# Fitting a nanobody to a bacterial PqqD family protein

The target is a bacterial PqqD family protein: MYRKNPRVLETDLAHELILLDPGTGEMFSLNETGRRVWRALPADSAIALARELEAALEVDLETAERDVRALLHRLRASDLIQAE

The starting binder is a nanobody: QVQLVESGGGMVQPGGSLRLSCAASGFTSGILFDAWVRRAPGKGPEWVSTILVSLGTTYYADSVKGRFTISRDNAKNTLYLQMNSLKPEDTALYYCARLVFRGSDGISRPLTYWGQGTQVTVSS

Predicted starting complex, target first:
């Protein structure tokens, strides 16, 4: 189970999403794929998110799952999401 | 290649006001945010406020909401922080920063340029 850290502030731009952690002042940019993953939270699993990307972006599931797992790892390492 | 110079700091009594300025020079391209960050004695850096240069959207730390206002003069390429109702807790070295985002895969951090800081001291 993955969910957004509720303190994170968002700036939604045409092709990127900017995240701001007001606790640290750190900022991050998510590309279009990252924005879709972020907007799909909360999610039960990485594979659930990967199936959404497979359908939405017409990419194969194996590639989508790899990219989603890498992205979730980085988001969690930056305290932007919480995992249960 | 980007230079940021803060000014406008000084000593003020509680309840007073100051306006900080940050003059920027040099060229940058990409998605630009300007920010104020402060460092109080014996503490780590604390984010104060951020503005999206293109659209003027603003964000504030809870500790300064309603008292501080971030703004820009685009013609002068200058960032401002209007500080009202100052408290002793606002005493700090205030830095301006420019955060530059250029597209990348997945998630990325900005390239950040910093000024040298301007001191604000609020004492009774």
């Amino acid at each position: 189970m993955y969910r957004k850290n509720p303190r994170v502030l968002e700036t939604d731009l045409a092709h990127e999403l900017i995240l701001l952690d007001p606790g640290t002042g750190e900022m991050f940019s998510l590309n279009e794929t990252g924005r879709r993953v972020w907007r799909a939270l909360p999610a039960d699993s990485a594979i659930a998110l990967a199936r959404e990307l497979e359908a939405a972006l017409e990419v194969d599931l194996e590639t989508a799952e790899r990219d989603v797992r890498a992205l979730l790892h980085r988001l969690r390492a930056s305290d932007l999401i919480q995992a249960e | 290649q980007v230079q940021l110079v803060e000014s406008g700091g000084g000593m003020v009594q509680p309840g007073g006001s100051l306006r900080l300025s940050c003059a920027a020079s040099g060229f940058t391209s990409g998605i630009l945010f300007d920010a104020w960050v402060r460092r109080a004695p014996g503490k780590g850096p604390e984010w104060v406020s951020t503005i999206l240069v293109s659209l003027g959207t603003t964000y504030y730390a809870d500790s300064v909401k309603g008292r501080f206002t971030i703004s820009r003069d685009n013609a002068k390429n200058t960032l401002y922080l209007q500080m009202n109702s100052l408290k002793p807790e606002d005493t700090a070295l205030y830095y301006c920063a420019r955060l530059v985002f250029r597209g990348s895969d997945g998630i990325s951090r900005p390239l950040t340029y910093w000024g040298q800081g301007t001191q604000v001291t609020v004492s009774s």

The site on the target combines a strand surface, including Thr11, Ile18, Met27 and Phe28, with a helix carrying Leu71 and Arg74. The nanobody's first two binding loops, CDR1 and CDR2, rest on the strands, while CDR3 runs along target Ser29 and reaches the helix. Residues are numbered sequentially along each chain, with no antibody numbering scheme.

All structures and binding outcomes here come from computation rather than measurement. Each design makes one or more swaps in the parent, the best binder so far.

## CDR2 at the edge of the site

What does T57I do in CDR2? Predicted binding is essentially unchanged, so the parent stays. Thr57 has no consistent partner, and isoleucine only grazes target Thr11, probably burying too little surface to matter.

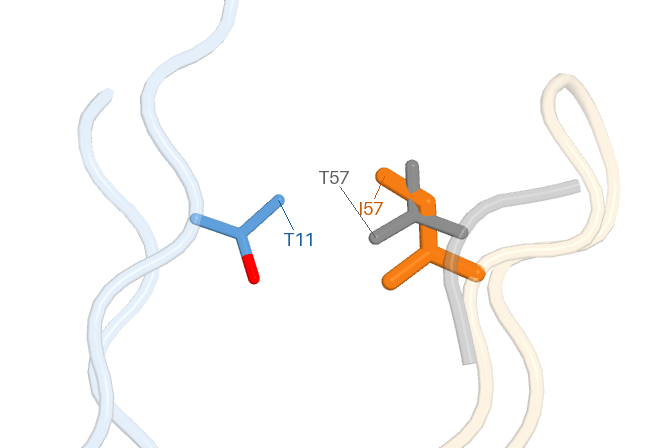
T57I beside target Thr11, with the old side chain gray, the new one orange and target residues blue. Dashes in these pictures mark polar contacts in a single prediction; the description keeps to bonds found in a majority of the models.

## CDR3 between strand and helix

How do S104R and I107L fare together? Predicted affinity increases, and this design becomes the parent. Ser104 only brushes target Asn31, whereas Arg104 hydrogen-bonds to it through the binder's backbone. Leu107 stays against target Phe28, Leu30 and Arg74, trading Leu71 for Leu75 and Leu80 in a largely oily patch suited to its hydrocarbon side chain. Either swap could supply the gain.

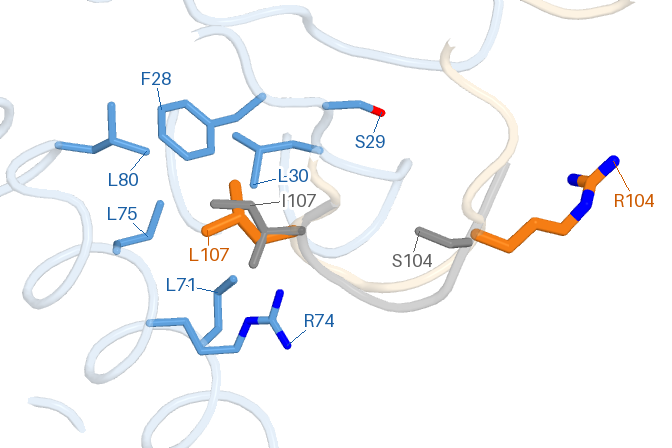
S104R and I107L, with target Phe28, Leu30, Leu71, Arg74, Leu75 and Leu80.

What about L107Q with R109E? The design is far less likely to bind, by the model, and has no reliable pose. The parent's contacts suggest why: polar glutamine replaces a leucine among hydrophobic neighbors, and glutamate puts a negative charge where Arg109 forms a salt bridge with target Glu26.

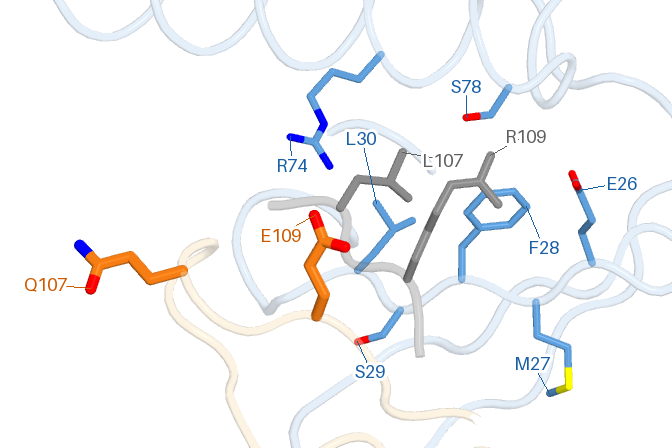
L107Q and R109E laid onto the parent's pose, near target Glu26, Phe28, Leu30 and Arg74.

What happens with R109H alone? Predicted binding is reduced. Histidine still lies against target Phe28, but the salt bridge to Glu26 disappears. A shorter, mostly neutral side chain probably complements this acidic spot less well.

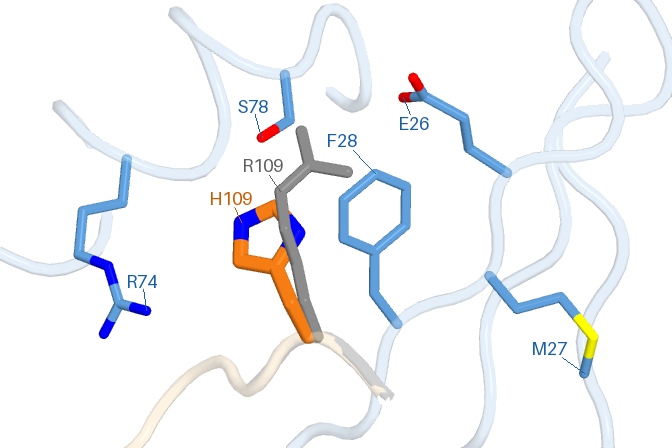
R109H with target Glu26, Met27 and Phe28.

## The loops over the strand surface

Where does pairing L52D in CDR2 with R104S in CDR3 lead? The modelled interface deteriorates sharply. Restoring Ser104 loses the backbone hydrogen bond to target Asn31, and binder Ile31 loses touch with target Glu16. Asp52, like the leucine before it, only skims target Leu13. A charge beside that oily residue may be costly, though the two swaps cannot be separated here.

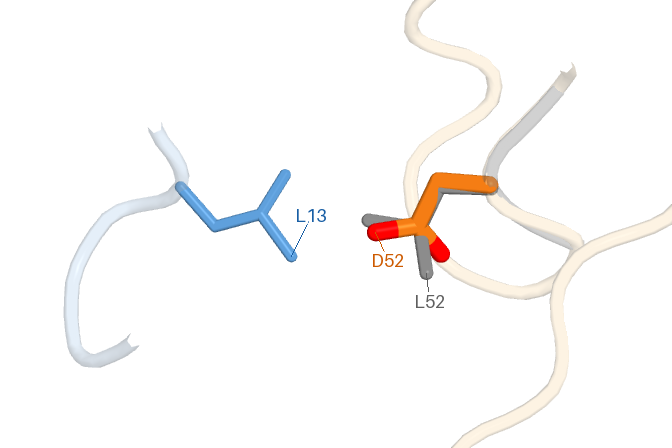
L52D near target Leu13, with the parent laid onto the new pose.

How does CDR3 respond to L99V and F101A? This design is expected to be a much weaker binder, and its placement is uncertain. In the parent, both Leu99 and Phe101 cover target Met27, and the ring also reaches target Ile18, Phe28 and Ser29. Shrinking both plausibly hollows out the hydrophobic center of the interface.

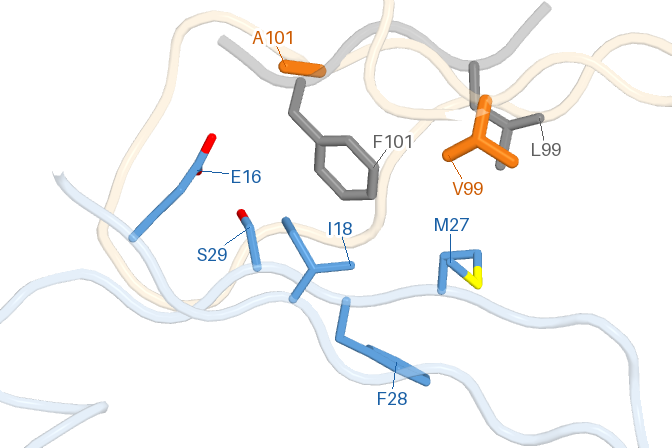
L99V and F101A with target Ile18, Met27, Phe28 and Ser29.

## The CDR3 tip

What comes of G106A, which adds one methyl group? The modelled interface improves, and alanine is carried forward. It keeps glycine's backbone-to-backbone hydrogen bond with target Asn31 and now touches target Leu71. Binder Leu107 loses its contact with target Leu80, but the new packing, perhaps helped by a less flexible loop, seems to outweigh that.

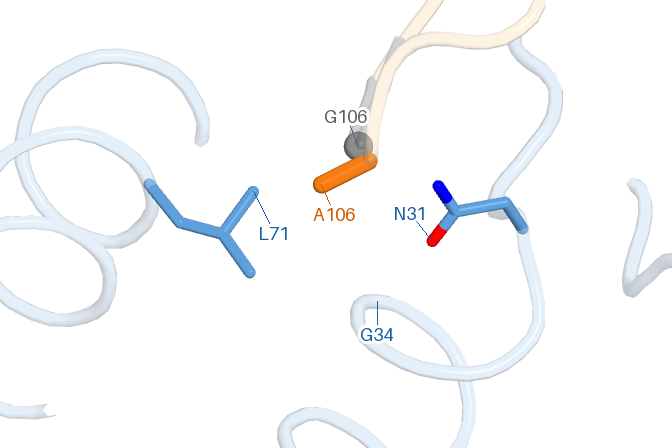
G106A with target Asn31, Gly34 and Leu71.

## Around target Met27

What follows from F33Y in CDR1 and F101M in CDR3? Predicted affinity decreases, and the pose shifts. Position 33 leaves target Ile18 and Met27 for Leu13 and Glu16, which binder Ile31 no longer touches. Position 101 gives up target Met27, Phe28 and Ser29 for Ile18. New contacts from binder framework residues Pro45 and Trp47 do not compensate, suggesting that the phenylalanine pair seats the nanobody better.

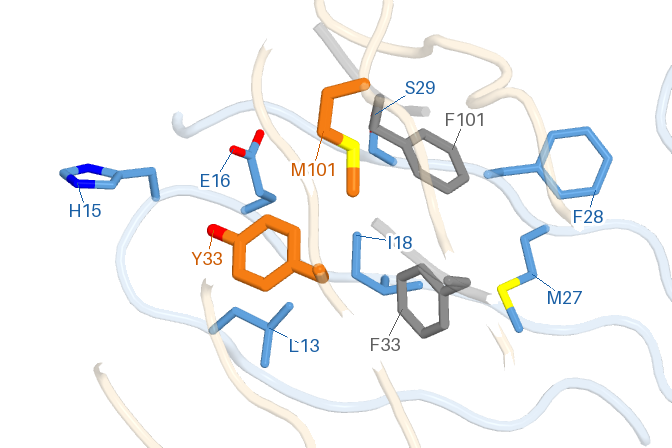
F33Y and F101M with target Leu13, Glu16, Ile18, Met27 and Phe28.

And S108T with P110A, further along CDR3? Predicted binding is greatly reduced, which the contacts do little to explain. Thr108 keeps serine's backbone hydrogen bond with target Ser29. Ala110 gains packing and a backbone hydrogen bond with target Met27, which proline hardly reaches, while binder Tyr59 shifts its packing from target Leu9 to Thr11. Losing proline's rigidity or adding threonine's branch may disfavor the loop's bound shape.

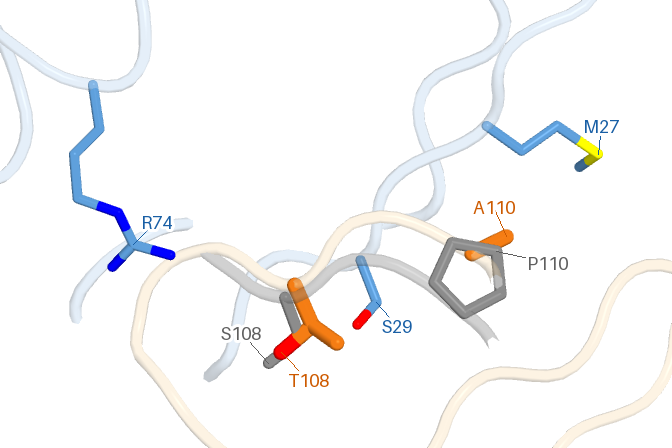
S108T and P110A with target Met27, Ser29 and Arg74.

## The helix patch and the outer loop positions

What is the effect of L55G and T57I in CDR2, plus L107I in CDR3? The design is expected to be a stronger binder, and all three swaps enter the parent. Ile107 adds target Leu71 while keeping leucine's contacts with Phe28, Leu30, Arg74 and Leu75. Gly55 gives up a glancing touch on target Leu13, and Ile57 gains one on target Thr11. A closer fit against the helix is plausible, but no swap is isolated here.

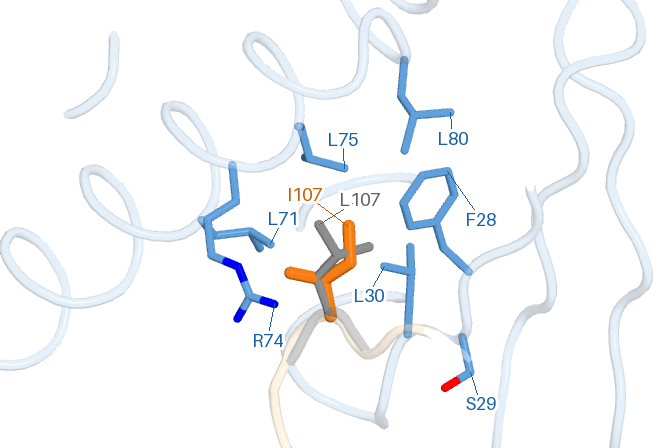
L107I among target Phe28, Leu30, Leu71, Arg74 and Leu75.

How does A106D with I107L compare? Predicted affinity is about the same, and the parent is kept. Asp106 retains alanine's contacts and adds a salt bridge to target Arg74, while Leu107 loses target Leu71. The two effects may cancel, or both may be small.

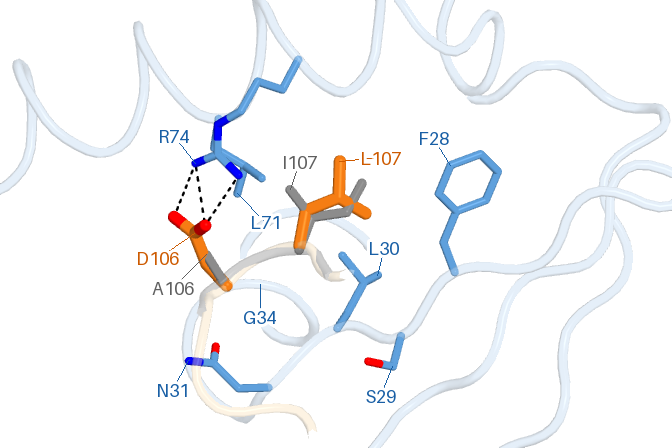
A106D and I107L with target Phe28, Asn31, Leu71 and Arg74.

What do F33I in CDR1 and D105K and S108F in CDR3 do together? By the model, binding becomes much less likely, with no dependable pose. In the parent, Phe33 covers target Thr11, Ile18 and Met27, while the backbones of Asp105 and Ser108 hydrogen-bond to target Asn31 and Ser29, respectively. The missing ring, the reversed charge or the extra bulk beside the strand could each be responsible.

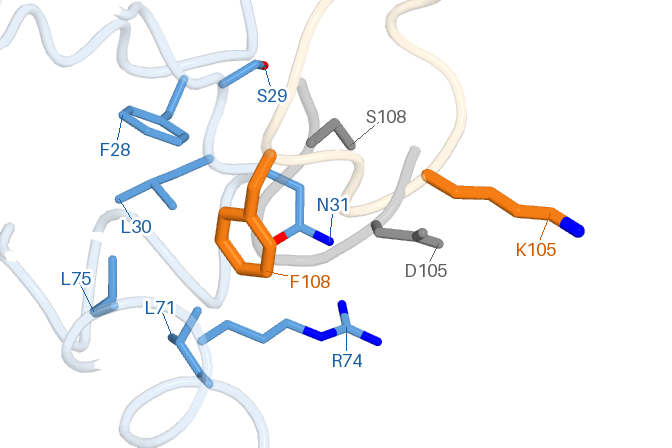
D105K and S108F with target Ser29, Asn31 and Arg74.

How does L52H in CDR2 play out alongside A106G? Predicted affinity falls steeply. His52 touches target Leu13 only lightly, as leucine does. Gly106 keeps its hydrogen bond with target Asn31 but loses Leu71. Undoing the earlier alanine gain probably contributes, and histidine may add a cost that the contacts do not reveal.

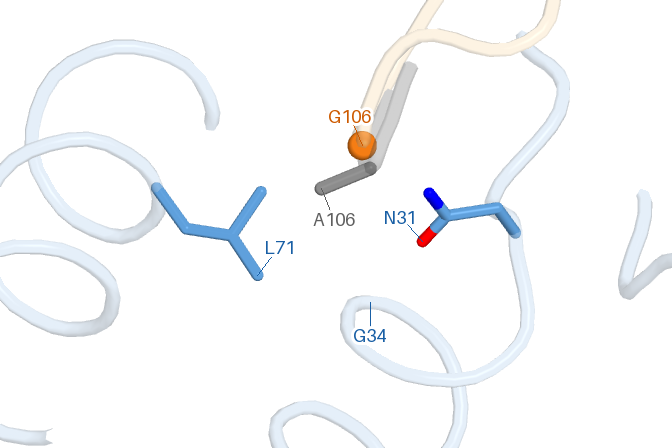
A106G with target Asn31, Gly34 and Leu71.

## Along the target's strands

What does R109K change in CDR3? Predicted binding holds about level, so Arg109 stays. Lysine rests on target Phe28 but lacks arginine's salt bridge to Glu26. Histidine also loses that bridge and fares worse, so a long, positively charged side chain may matter more than the bridge itself.

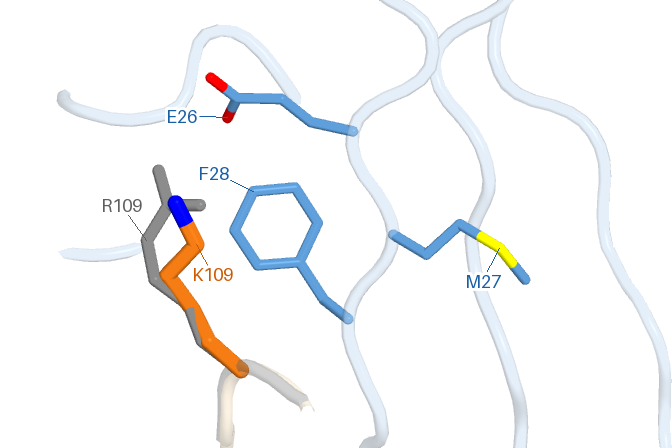
R109K with target Glu26, Met27 and Phe28.

What results from T50W and Y59K in CDR2, with F101V in CDR3? The modelled interface deteriorates badly. Trp50 adds target Leu20 and Pro22 to threonine's contact with Met27, but binder Trp47 loses Pro22. Lys59 keeps the hydrogen bond to the backbone of target Glu10, yet loses tyrosine's packing on Leu9 and its hydrogen bond to Thr11. Val101 retains only target Ile18. The new ring apparently cannot make up for those removed, and may itself crowd its neighbors.

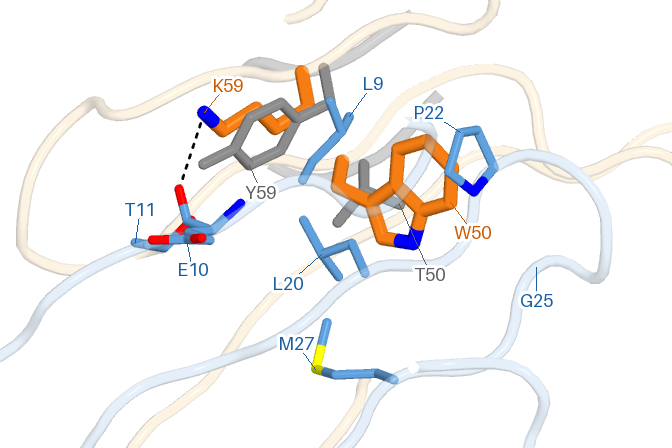
T50W and Y59K with target Leu9, Glu10, Thr11, Leu20, Pro22 and Met27.

How does P110T fare on its own in CDR3? It is expected to give a far weaker binder. Threonine sits more fully against target Met27 than proline does, but binder Tyr59 loses its hydrogen bond to the backbone of target Glu10. Both designs that replace Pro110 gain local contact and still fall well behind, suggesting that proline's job is to shape the loop.

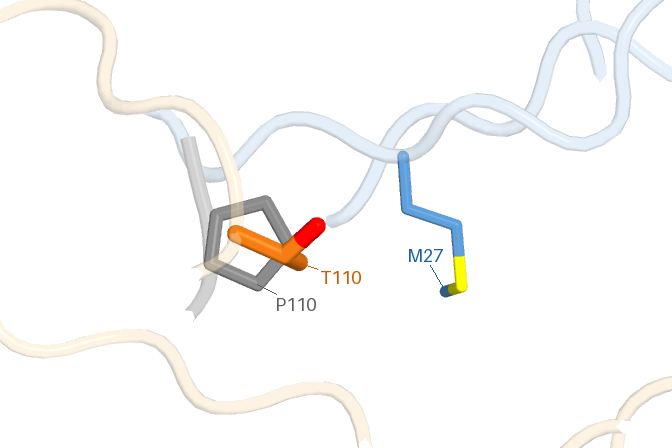
P110T beside target Met27.

## What this target wants from a binder

The best design carries L55G, T57I, S104R and G106A, with position 107 back at its original isoleucine. Its interface is confidently modelled, and its predicted binding is much improved over the start.

Its sequence is: QVQLVESGGGMVQPGGSLRLSCAASGFTSGILFDAWVRRAPGKGPEWVSTILVSGGITYYADSVKGRFTISRDNAKNTLYLQMNSLKPEDTALYYCARLVFRGRDAISRPLTYWGQGTQVTVSS

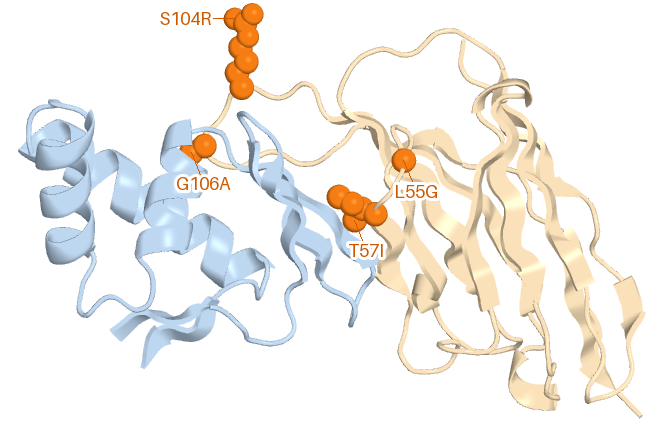
The whole final complex, with the target pale blue, the binder pale orange and side chains that differ from the start as orange spheres.

The predictions favor hydrophobic cover over target Ile18 and Met27, supplied by binder Phe33, Leu99 and Phe101, with Tyr59 adding packing and hydrogen bonds nearby. The evidence for these positions comes from combined swaps, so their individual weights are uncertain.

At the helix, they favor alanine over glycine at binder position 106, reaching target Leu71, and a branched hydrophobic residue at 107. The CDR3 backbone pairs with target Ser29 and Asn31, probably supported by binder Pro110. Position 109 does best with arginine or lysine near target Glu26 and Phe28.

The predictions argue against shrinking the central hydrophobic residues, replacing Pro110, or combining a polar residue at 107 with an acid at 109. Polar replacements for binder Leu52 also deserve caution, though they appear only alongside other swaps. An added contact does not by itself improve predicted binding, and seems most useful when the loop's shape and the central packing are preserved.